The target is a NUDIX domain-containing protein from Soehngenia longivitae: MVMIMLINYFVTAFLRYNNSFLLQKRSEEAKIAPGMWYGVGGHIESNEFQTPNVAILREIYEETGLDSNVIDSINLKYVALNYEDSIYINYIYFGSIKTNKVIANDEGDLTFVEIEEIKLKKFHPLISACLEHGINDNSNAIYTAILDVNGNTKFVEIRGEIDER

The starting binder is a nanobody: QVQLVESGGGLVQAGGSLRLSCTASGRTFGLSYSAWFRQAPGKEREFLATVFGTGGYTYYMDSVKGRFTISRDKGKNTVYLQMDSLKPEDTAVYYCTAAPHFLSKEAYWGQGTQVTVSS

Predicted starting complex, target first:
């Protein structure tokens, strides 16, 4: 019997406005992860597999109404991997936006959460680890992020050039 | 598709224990999110506990933390809810859910199993 390993692709954005991030809280009535917080994002569509940057801009517009003219920057920061029966890949972007005027959608409560209050919110551990790491990492480095069996996230920098040492 | 079947409910005295099972059948490959909810008569559905992945990541609502334990046996496609120190207010229909991922938009539901805790 041939084992088939499915790969699922997601994009997530953490959009900064001043000292806050635009986050979403799932409804307490949600069927999946009720009351838990996450960024802006969703599944990559079949025509976007090679262009996660297109996917994240589409998701941002669909969920928040924000388009490229109010996004100062948006850059890939993490390739988050979750291995189980399937491989889950989440391209996690950090960005900054010029406005806090968003159009709420029905999927969750869009909230600008002050950075010092993020620790009080419940997230999936891979997501919260990436958000916390990204808040404290001022470099342009891009990392893989892998959640181990003990619930700890390991970050390894993706380097385009090989060290000569 | 995926079918979820709960079992293990029943009548139990206050202070007692029950272990609920939720077994998945059908196309069960890749289900990495599971949770338990309950609904008492005339009340809204209440989230209780969740387990992510292979079982290393769990979360419990305060109302059941320390008394209930969620766990997963991946080899049997089964998620358990061990309920200890049961109280009459735990009387409800208990439902399990499962989804491929915590970022999924839709989840599978079981039909529920009745738990009745007598005083």
């Amino acid at each position: 019997m041939v084992m088939i390993m499915l790969i699922n692709y997601f994009v997530t954005a953490f959009l900064r406005y001043n000292n806050s991030f635009l986050l979403q809280k799932r409804s307490e009535e949600a069927k999946i992860a009720p009351g838990m917080w996450y960024g802006v994002g969703g599944h990559i569509e079949s025509n976007e597999f090679q262009t996660p940057n297109v996917a994240i801009l589409r998701e941002i517009y669909e969920e928040t109404g924000l388009d490229s003219n109010v996004i100062d920057s948006i850059n890939l920061k993490y390739v988050a991997l979750n291995y189980e029966d399937s491989i889950y890949i989440n391209y996690i972007y950090f960005g900054s936006i010029k406005t806090n005027k968003v159009i709420a959608n029905d999927e969750g409560d869009l909230t600008f959460v002050e950075i010092e209050e993020i620790k009080l919110k419940k997230f999936h551990p891979l997501i919260s680890a990436c958000l916390e790491h990204g808040i404290n990492d001022n470099s342009n480095a891009i990392y893989t992020a892998i959640l181990d069996v003990n619930g700890n996230t390991k970050f390894v920098e993706i380097r385009g050039e090989i060290d000569e040492r | 598709q995926v079918q979820l079947v709960e079992s293990g409910g029943g009548l139990v005295q206050a202070g007692g224990s029950l272990r609920l099972s939720c077994t998945a059948s059908g196309r069960t490959f890749g289900l990495s999110y599971s949770a338990w909810f309950r609904q008492a008569p005339g009340k809204e559905r209440e989230f209780l506990a969740t387990v992510f992945g292979t079982g290393g990541y769990t979360y419990y609502m305060d109302s059941v933390k320390g008394r209930f334990t969620i766990s997963r046996d991946k080899g049997k496609n089964t998620v358990y809810l061990q309920m200890d120190s049961l109280k009459p207010e735990d009387t409800a229909v208990y439902y399990c859910t499962a989804a491929p991922h915590f970022l999924s938009k839709e989840a599978y539901w079981g039909q529920g199993t009745q738990v009745t805790v007598s005083s």

Residues are numbered sequentially along each chain, not by an antibody scheme. Every structure and outcome here is computed, not measured.

The site spans loops, strands and a helix. Initially, the binder's CDR1 reaches target Ile32, Ala33, Asp85 and Tyr88, while CDR2 lies against target Met36, Lys122, His124 and Pro125. CDR3 meets target Phe10, Arg26, Tyr88 and His124, among others, and framework aromatics cover target Lys31 and Pro34. Each variant mutates the baseline, meaning the best binder so far.

The first variant combines Gly53Thr in CDR2 with Ser104Gly in CDR3. Gly53 grazes target Glu84, and Ser104 brushes target Arg26, Ile32 and His43. It scores about level with the baseline, which stays. Both replacements remain at the fringe of the interface. Binder Thr54 gains contact with target Leu147 while binder Lys74 loses its salt bridge to target Asp85, changes that may offset each other.

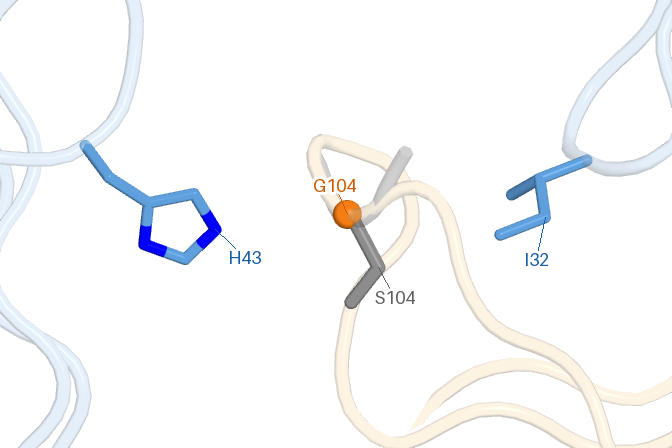
Ser104Gly is shown near target Ile32 and His43, with the old side chain gray, the new residue orange and target residues blue. Here and below, any dashes link polar atoms that lie close in one sampled model; the discussion ignores those that don't recur across predictions.

Next come Gly55Ala in CDR2 and Leu103Tyr in CDR3. Gly55 has no consistent partner, and Leu103 rests on target Phe10. This variant is predicted to bind better and becomes the baseline. Tyr103 touches both target Phe10 and His124, plausibly because a larger ring suits these aromatic neighbors, while Ala55 only skims the target. Binder Thr54 and Tyr57 gain hydrogen bonds to the target backbone, though the binder's backbone loses bonds to target Tyr88. Neither mutation can take sole credit.

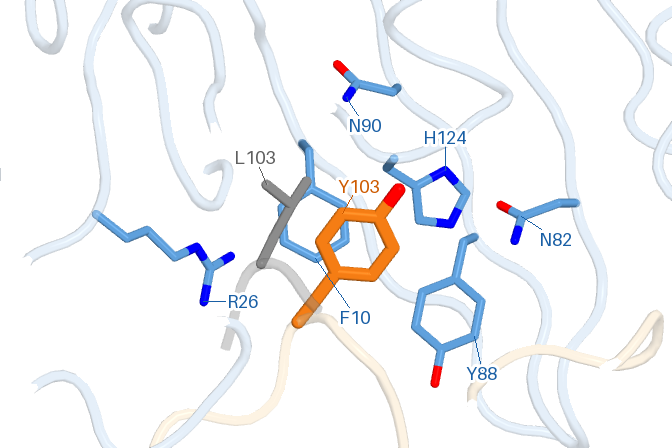
Leu103Tyr is shown among target Phe10, Arg26, Tyr88 and His124.

Ser32Ile replaces a CDR1 serine that hydrogen-bonds to target Glu84. The variant is inferior by the score. Isoleucine still lies against Glu84, but the bond is gone, and a hydrocarbon is probably a poor partner for a carboxylate.

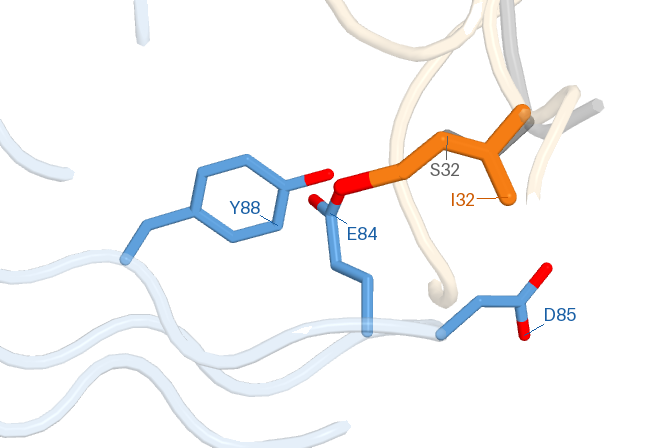
Ser32Ile is shown beside target Glu84, Asp85 and Tyr88.

Tyr57Leu changes a CDR2 residue that covers target Pro125, Leu147 and Gly151 and hydrogen-bonds to the Gly151 backbone. Predicted affinity is much lower. Of those partners, leucine keeps only Leu147, suggesting that a branched side chain cannot span this patch as a flat ring does.

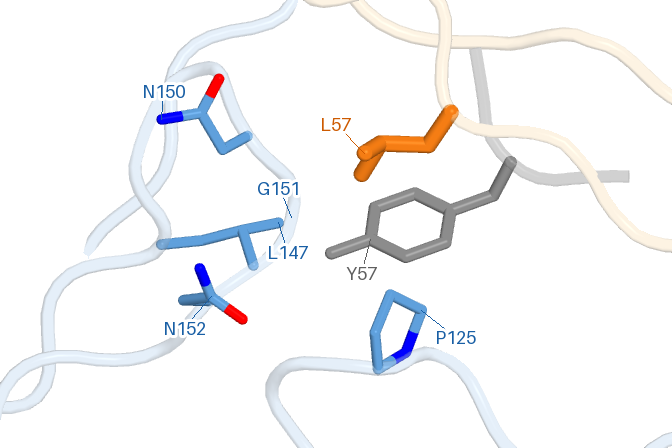
Tyr57Leu is shown with target Pro125, Leu147 and Gly151.

Ser32Leu, Tyr57Glu and Tyr103Phe alter all three CDRs. In the baseline, Ser32 bonds to target Glu84, Tyr57 covers the target's Pro125 patch, and Tyr103 meets target Phe10 and His124. The variant scores far below the baseline. It cannot be placed reliably on the target, so there are no new contacts to interpret. A charge on the largely nonpolar patch is one suspect, but any of the mutations could contribute.

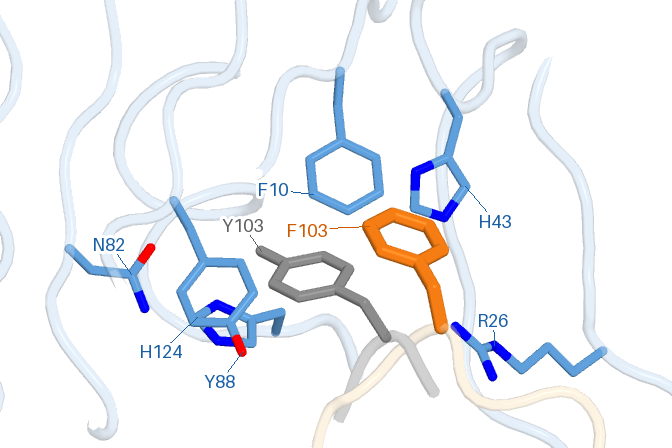
Tyr103Phe is shown near target Phe10 and His124, with the variant overlaid on the baseline's pose.

Another variant joins Thr54Met and Tyr57Phe in CDR2 with Pro100Glu in CDR3. Thr54 bonds to the backbone of target Tyr83 and touches target Val149, Tyr57 bonds to target Gly151, and Pro100 has no regular partner. The combination is predicted to boost binding, and all three are carried forward. Met54 trades the hydrogen bond for broader contact with target Tyr83, Glu84 and Val149. Phe57 covers the same patch as tyrosine without its bond, and Glu100 only brushes target Tyr88. Methionine's flexible reach may help, although its effect is not isolated.

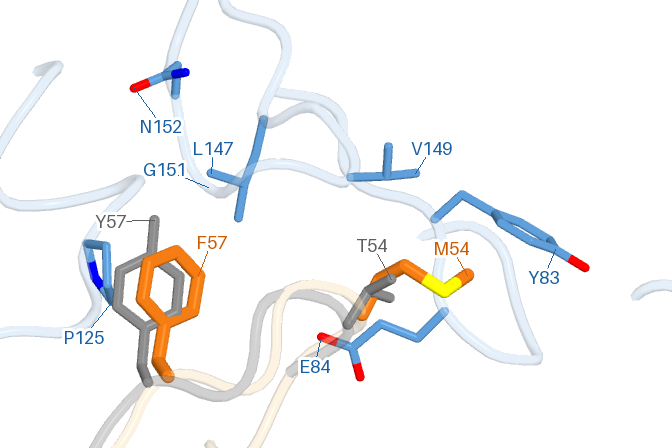
Tyr57Phe and Thr54Met are shown with target Tyr83, Glu84, Pro125, Leu147 and Val149.

Met54Ser and His101Leu replace that methionine and a CDR3 histidine that leans on target Tyr88. The pair is predicted to bind much worse. Ser54 bonds to the backbone of target Tyr83 but gives up methionine's packing, and Leu101 contacts target His124 instead of Tyr88. Binder Glu44 also comes near the like-charged target Glu29. Lost packing at either mutated position could explain the drop.

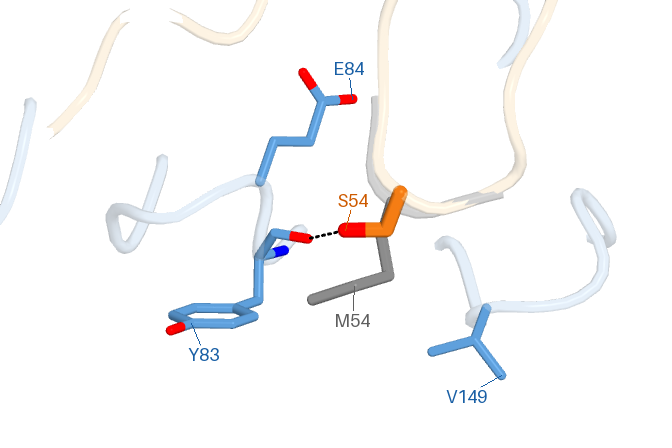
Met54Ser is shown against target Tyr83, Glu84 and Val149.

Phe57Tyr, Tyr59Arg and Tyr103Ser are tried together. Phe57 occupies the target's Pro125 patch, its CDR2 neighbor Tyr59 touches target Met36 and Lys122, and Tyr103 contacts target Phe10 and His124. The result is far inferior by the score, and no dependable binding arrangement emerges. Removing two contacting rings may be costly, as may putting arginine near a target lysine.

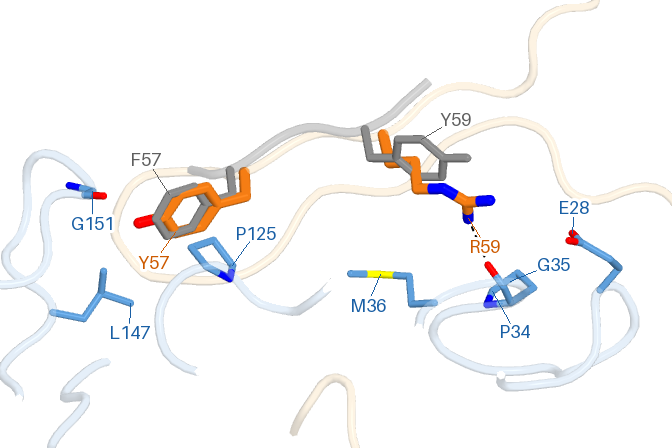
Phe57Tyr and Tyr59Arg are shown with target Pro34, Met36, Pro125 and Leu147.

Gly53Thr returns alongside Tyr103Gln and Ser104Trp. Gly53 lightly touches target Glu84, Tyr103 sits against target Phe10 and His124, and Ser104 skims target Arg26 and Ile32. Predicted affinity is far lower, and the binder's placement is again uncertain. Because Gly53Thr was tolerated in an earlier pairing, the lost ring at 103 or added bulk at 104 seems the likelier cause.

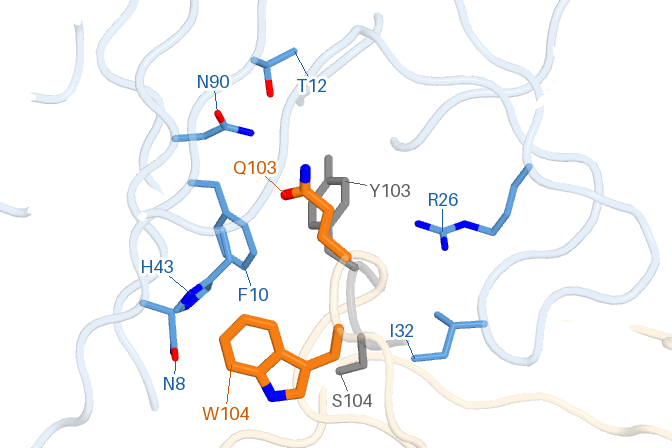
Tyr103Gln and Ser104Trp are shown among target Phe10, Arg26, Ile32 and His43.

Tyr33Val changes a CDR1 tyrosine that lies on target Ile32 and Ala33 and hydrogen-bonds to the latter's backbone. It is predicted to diminish binding greatly. Valine retains only the Ile32 contact, and the binder shifts, pulling its Phe52 off target Pro125. The tyrosine may therefore help set the whole binder's orientation.

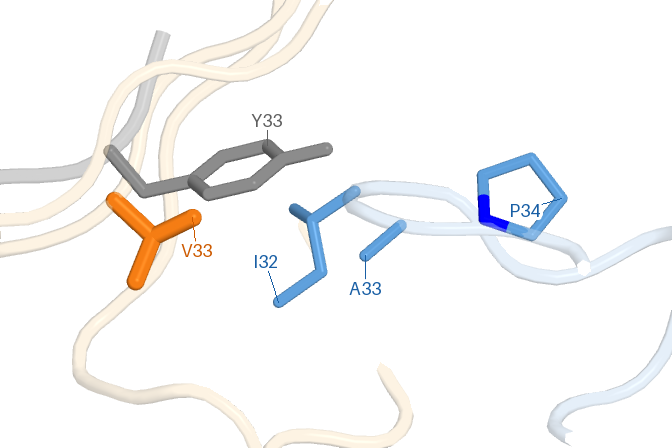
Tyr33Val is shown beside target Ile32, Ala33 and Pro34.

Ser32Asn revisits the serine that touches and hydrogen-bonds to target Glu84. This variant scores above the baseline and replaces it. Asn32 stays against Glu84 and bonds to both its backbone and target Asp85, while binder Gly30 loses its own bond to Asp85. An amide reaches farther than a hydroxyl and offers hydrogen bonds that isoleucine's side chain cannot, which probably suits this acidic loop.

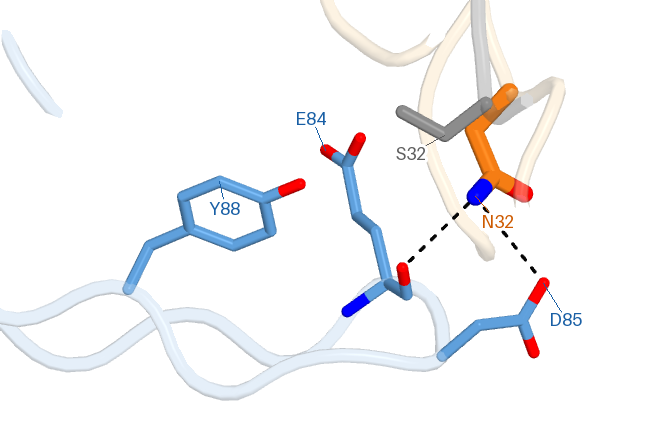
Ser32Asn is shown with target Glu84, Asp85 and Tyr88.

Tyr33Ser puts a small polar residue where tyrosine meets target Ile32 and bonds to the backbone of target Ala33. The variant is predicted to bind far worse. Like valine, serine keeps the Ile32 contact but loses the bond. A hydroxyl apparently does little here without the ring to position it.

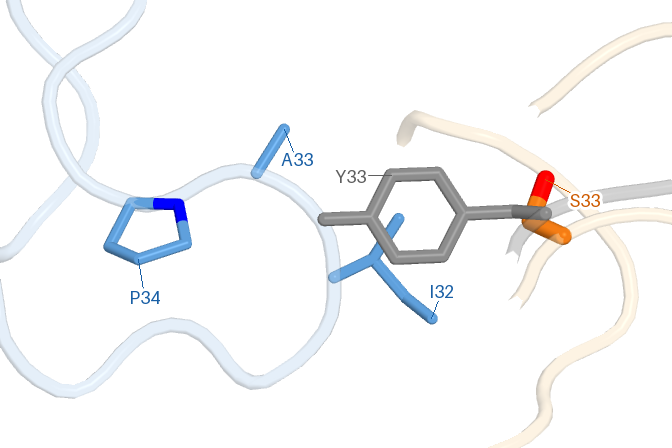
Tyr33Ser is shown near target Ile32, Ala33 and Pro34.

Asn32Ser and Phe57Tyr restore two starting residues. Asn32 links target Glu84 and Asp85, and Phe57 covers target Pro125, Leu147 and Gly151. The pair scores far below the baseline. Ser32 bonds only to Glu84, while Tyr57 keeps the ring contacts without recovering its earlier hydrogen bond. Binder Tyr103 also loses target His124. A looser hold on the acidic loop probably contributes, but the contacts do not fully explain so large a drop.

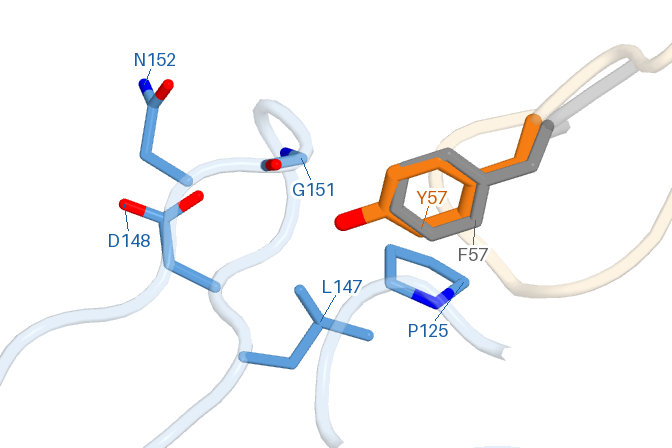
Phe57Tyr is shown against target Pro125, Leu147 and Gly151.

Gly30Gln in CDR1 and Gly53Ala in CDR2 add side chains where glycines graze target Asp85 and Glu84, respectively. Together they are predicted to diminish binding sharply. Gln30 rests on Asp85, Ala53 finds no stable partner, and the binder moves, breaking the bond from its Asn32 to the target Glu84 backbone. One or both glycines may supply needed room or backbone flexibility.

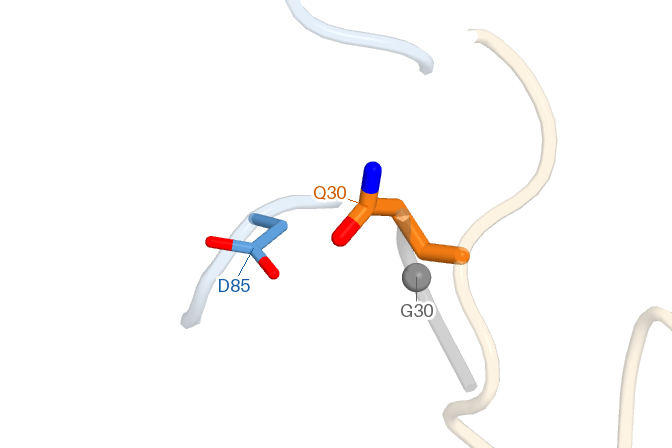
Gly30Gln is shown next to target Asp85.

Met54Trp enlarges the CDR2 residue now lying against target Tyr83 and Glu84. The variant is far inferior by the score. Tryptophan touches target Glu84 and Val149 but loses Tyr83, and binder Asn32 loses its bond to the Glu84 backbone. The rigid indole may fit poorly where methionine can bend.

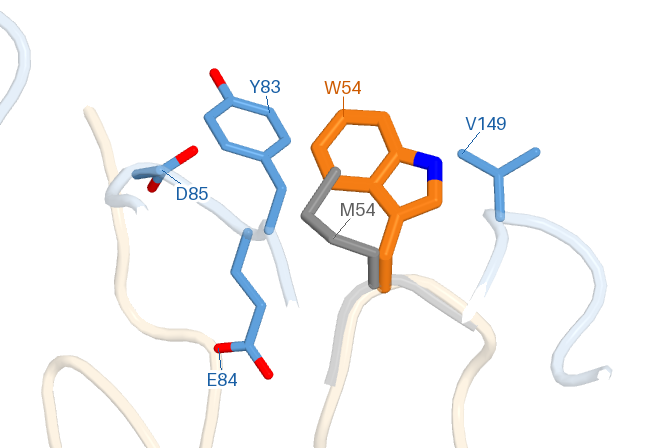
Met54Trp is shown among target Tyr83, Glu84, Asp85 and Val149.

The best design overall carries Ser32Asn, Thr54Met, Gly55Ala, Tyr57Phe, Pro100Glu and Leu103Tyr. It is predicted to bind far better than the starting nanobody, with a confidently modelled interface.

Its sequence is: QVQLVESGGGLVQAGGSLRLSCTASGRTFGLNYSAWFRQAPGKEREFLATVFGMAGFTYYMDSVKGRFTISRDKGKNTVYLQMDSLKPEDTAVYYCTAAEHFYSKEAYWGQGTQVTVSS

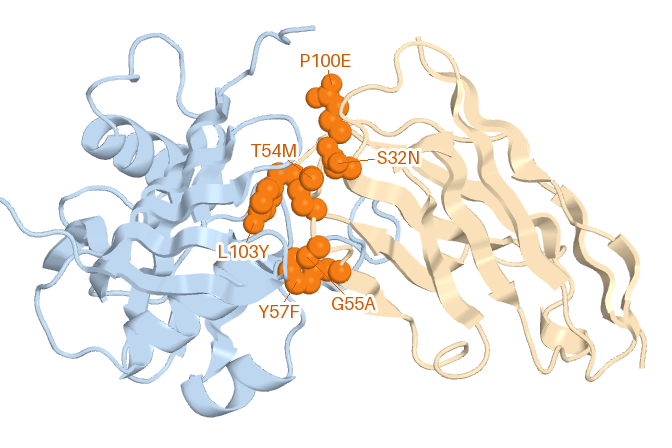
The final complex shows the target in pale blue and the binder in pale orange, with side chains that differ from the start as orange spheres.

Against this target, the predictions favor aromatic packing combined with hydrogen bonds to the acidic loop. Single mutations give the clearest support to binder Tyr33 against target Ile32 and Ala33, binder Asn32 against target Glu84 and Asp85, and a ring at binder position 57 over target Pro125, Leu147 and Gly151. They also favor flexible methionine over tryptophan at binder position 54, beside target Tyr83. Support for binder Tyr103, and for phenylalanine over tyrosine at 57, comes only from combinations. Binder Phe37, Phe47, Phe52, Phe102 and Trp109 add aromatic contacts but are never varied.

The predictions disfavor small residues at binder position 33, isoleucine at 32, leucine at 57 and tryptophan at 54. Less certainly, they argue against adding side chains at both 30 and 53, or removing the rings at 59, 101 and 103.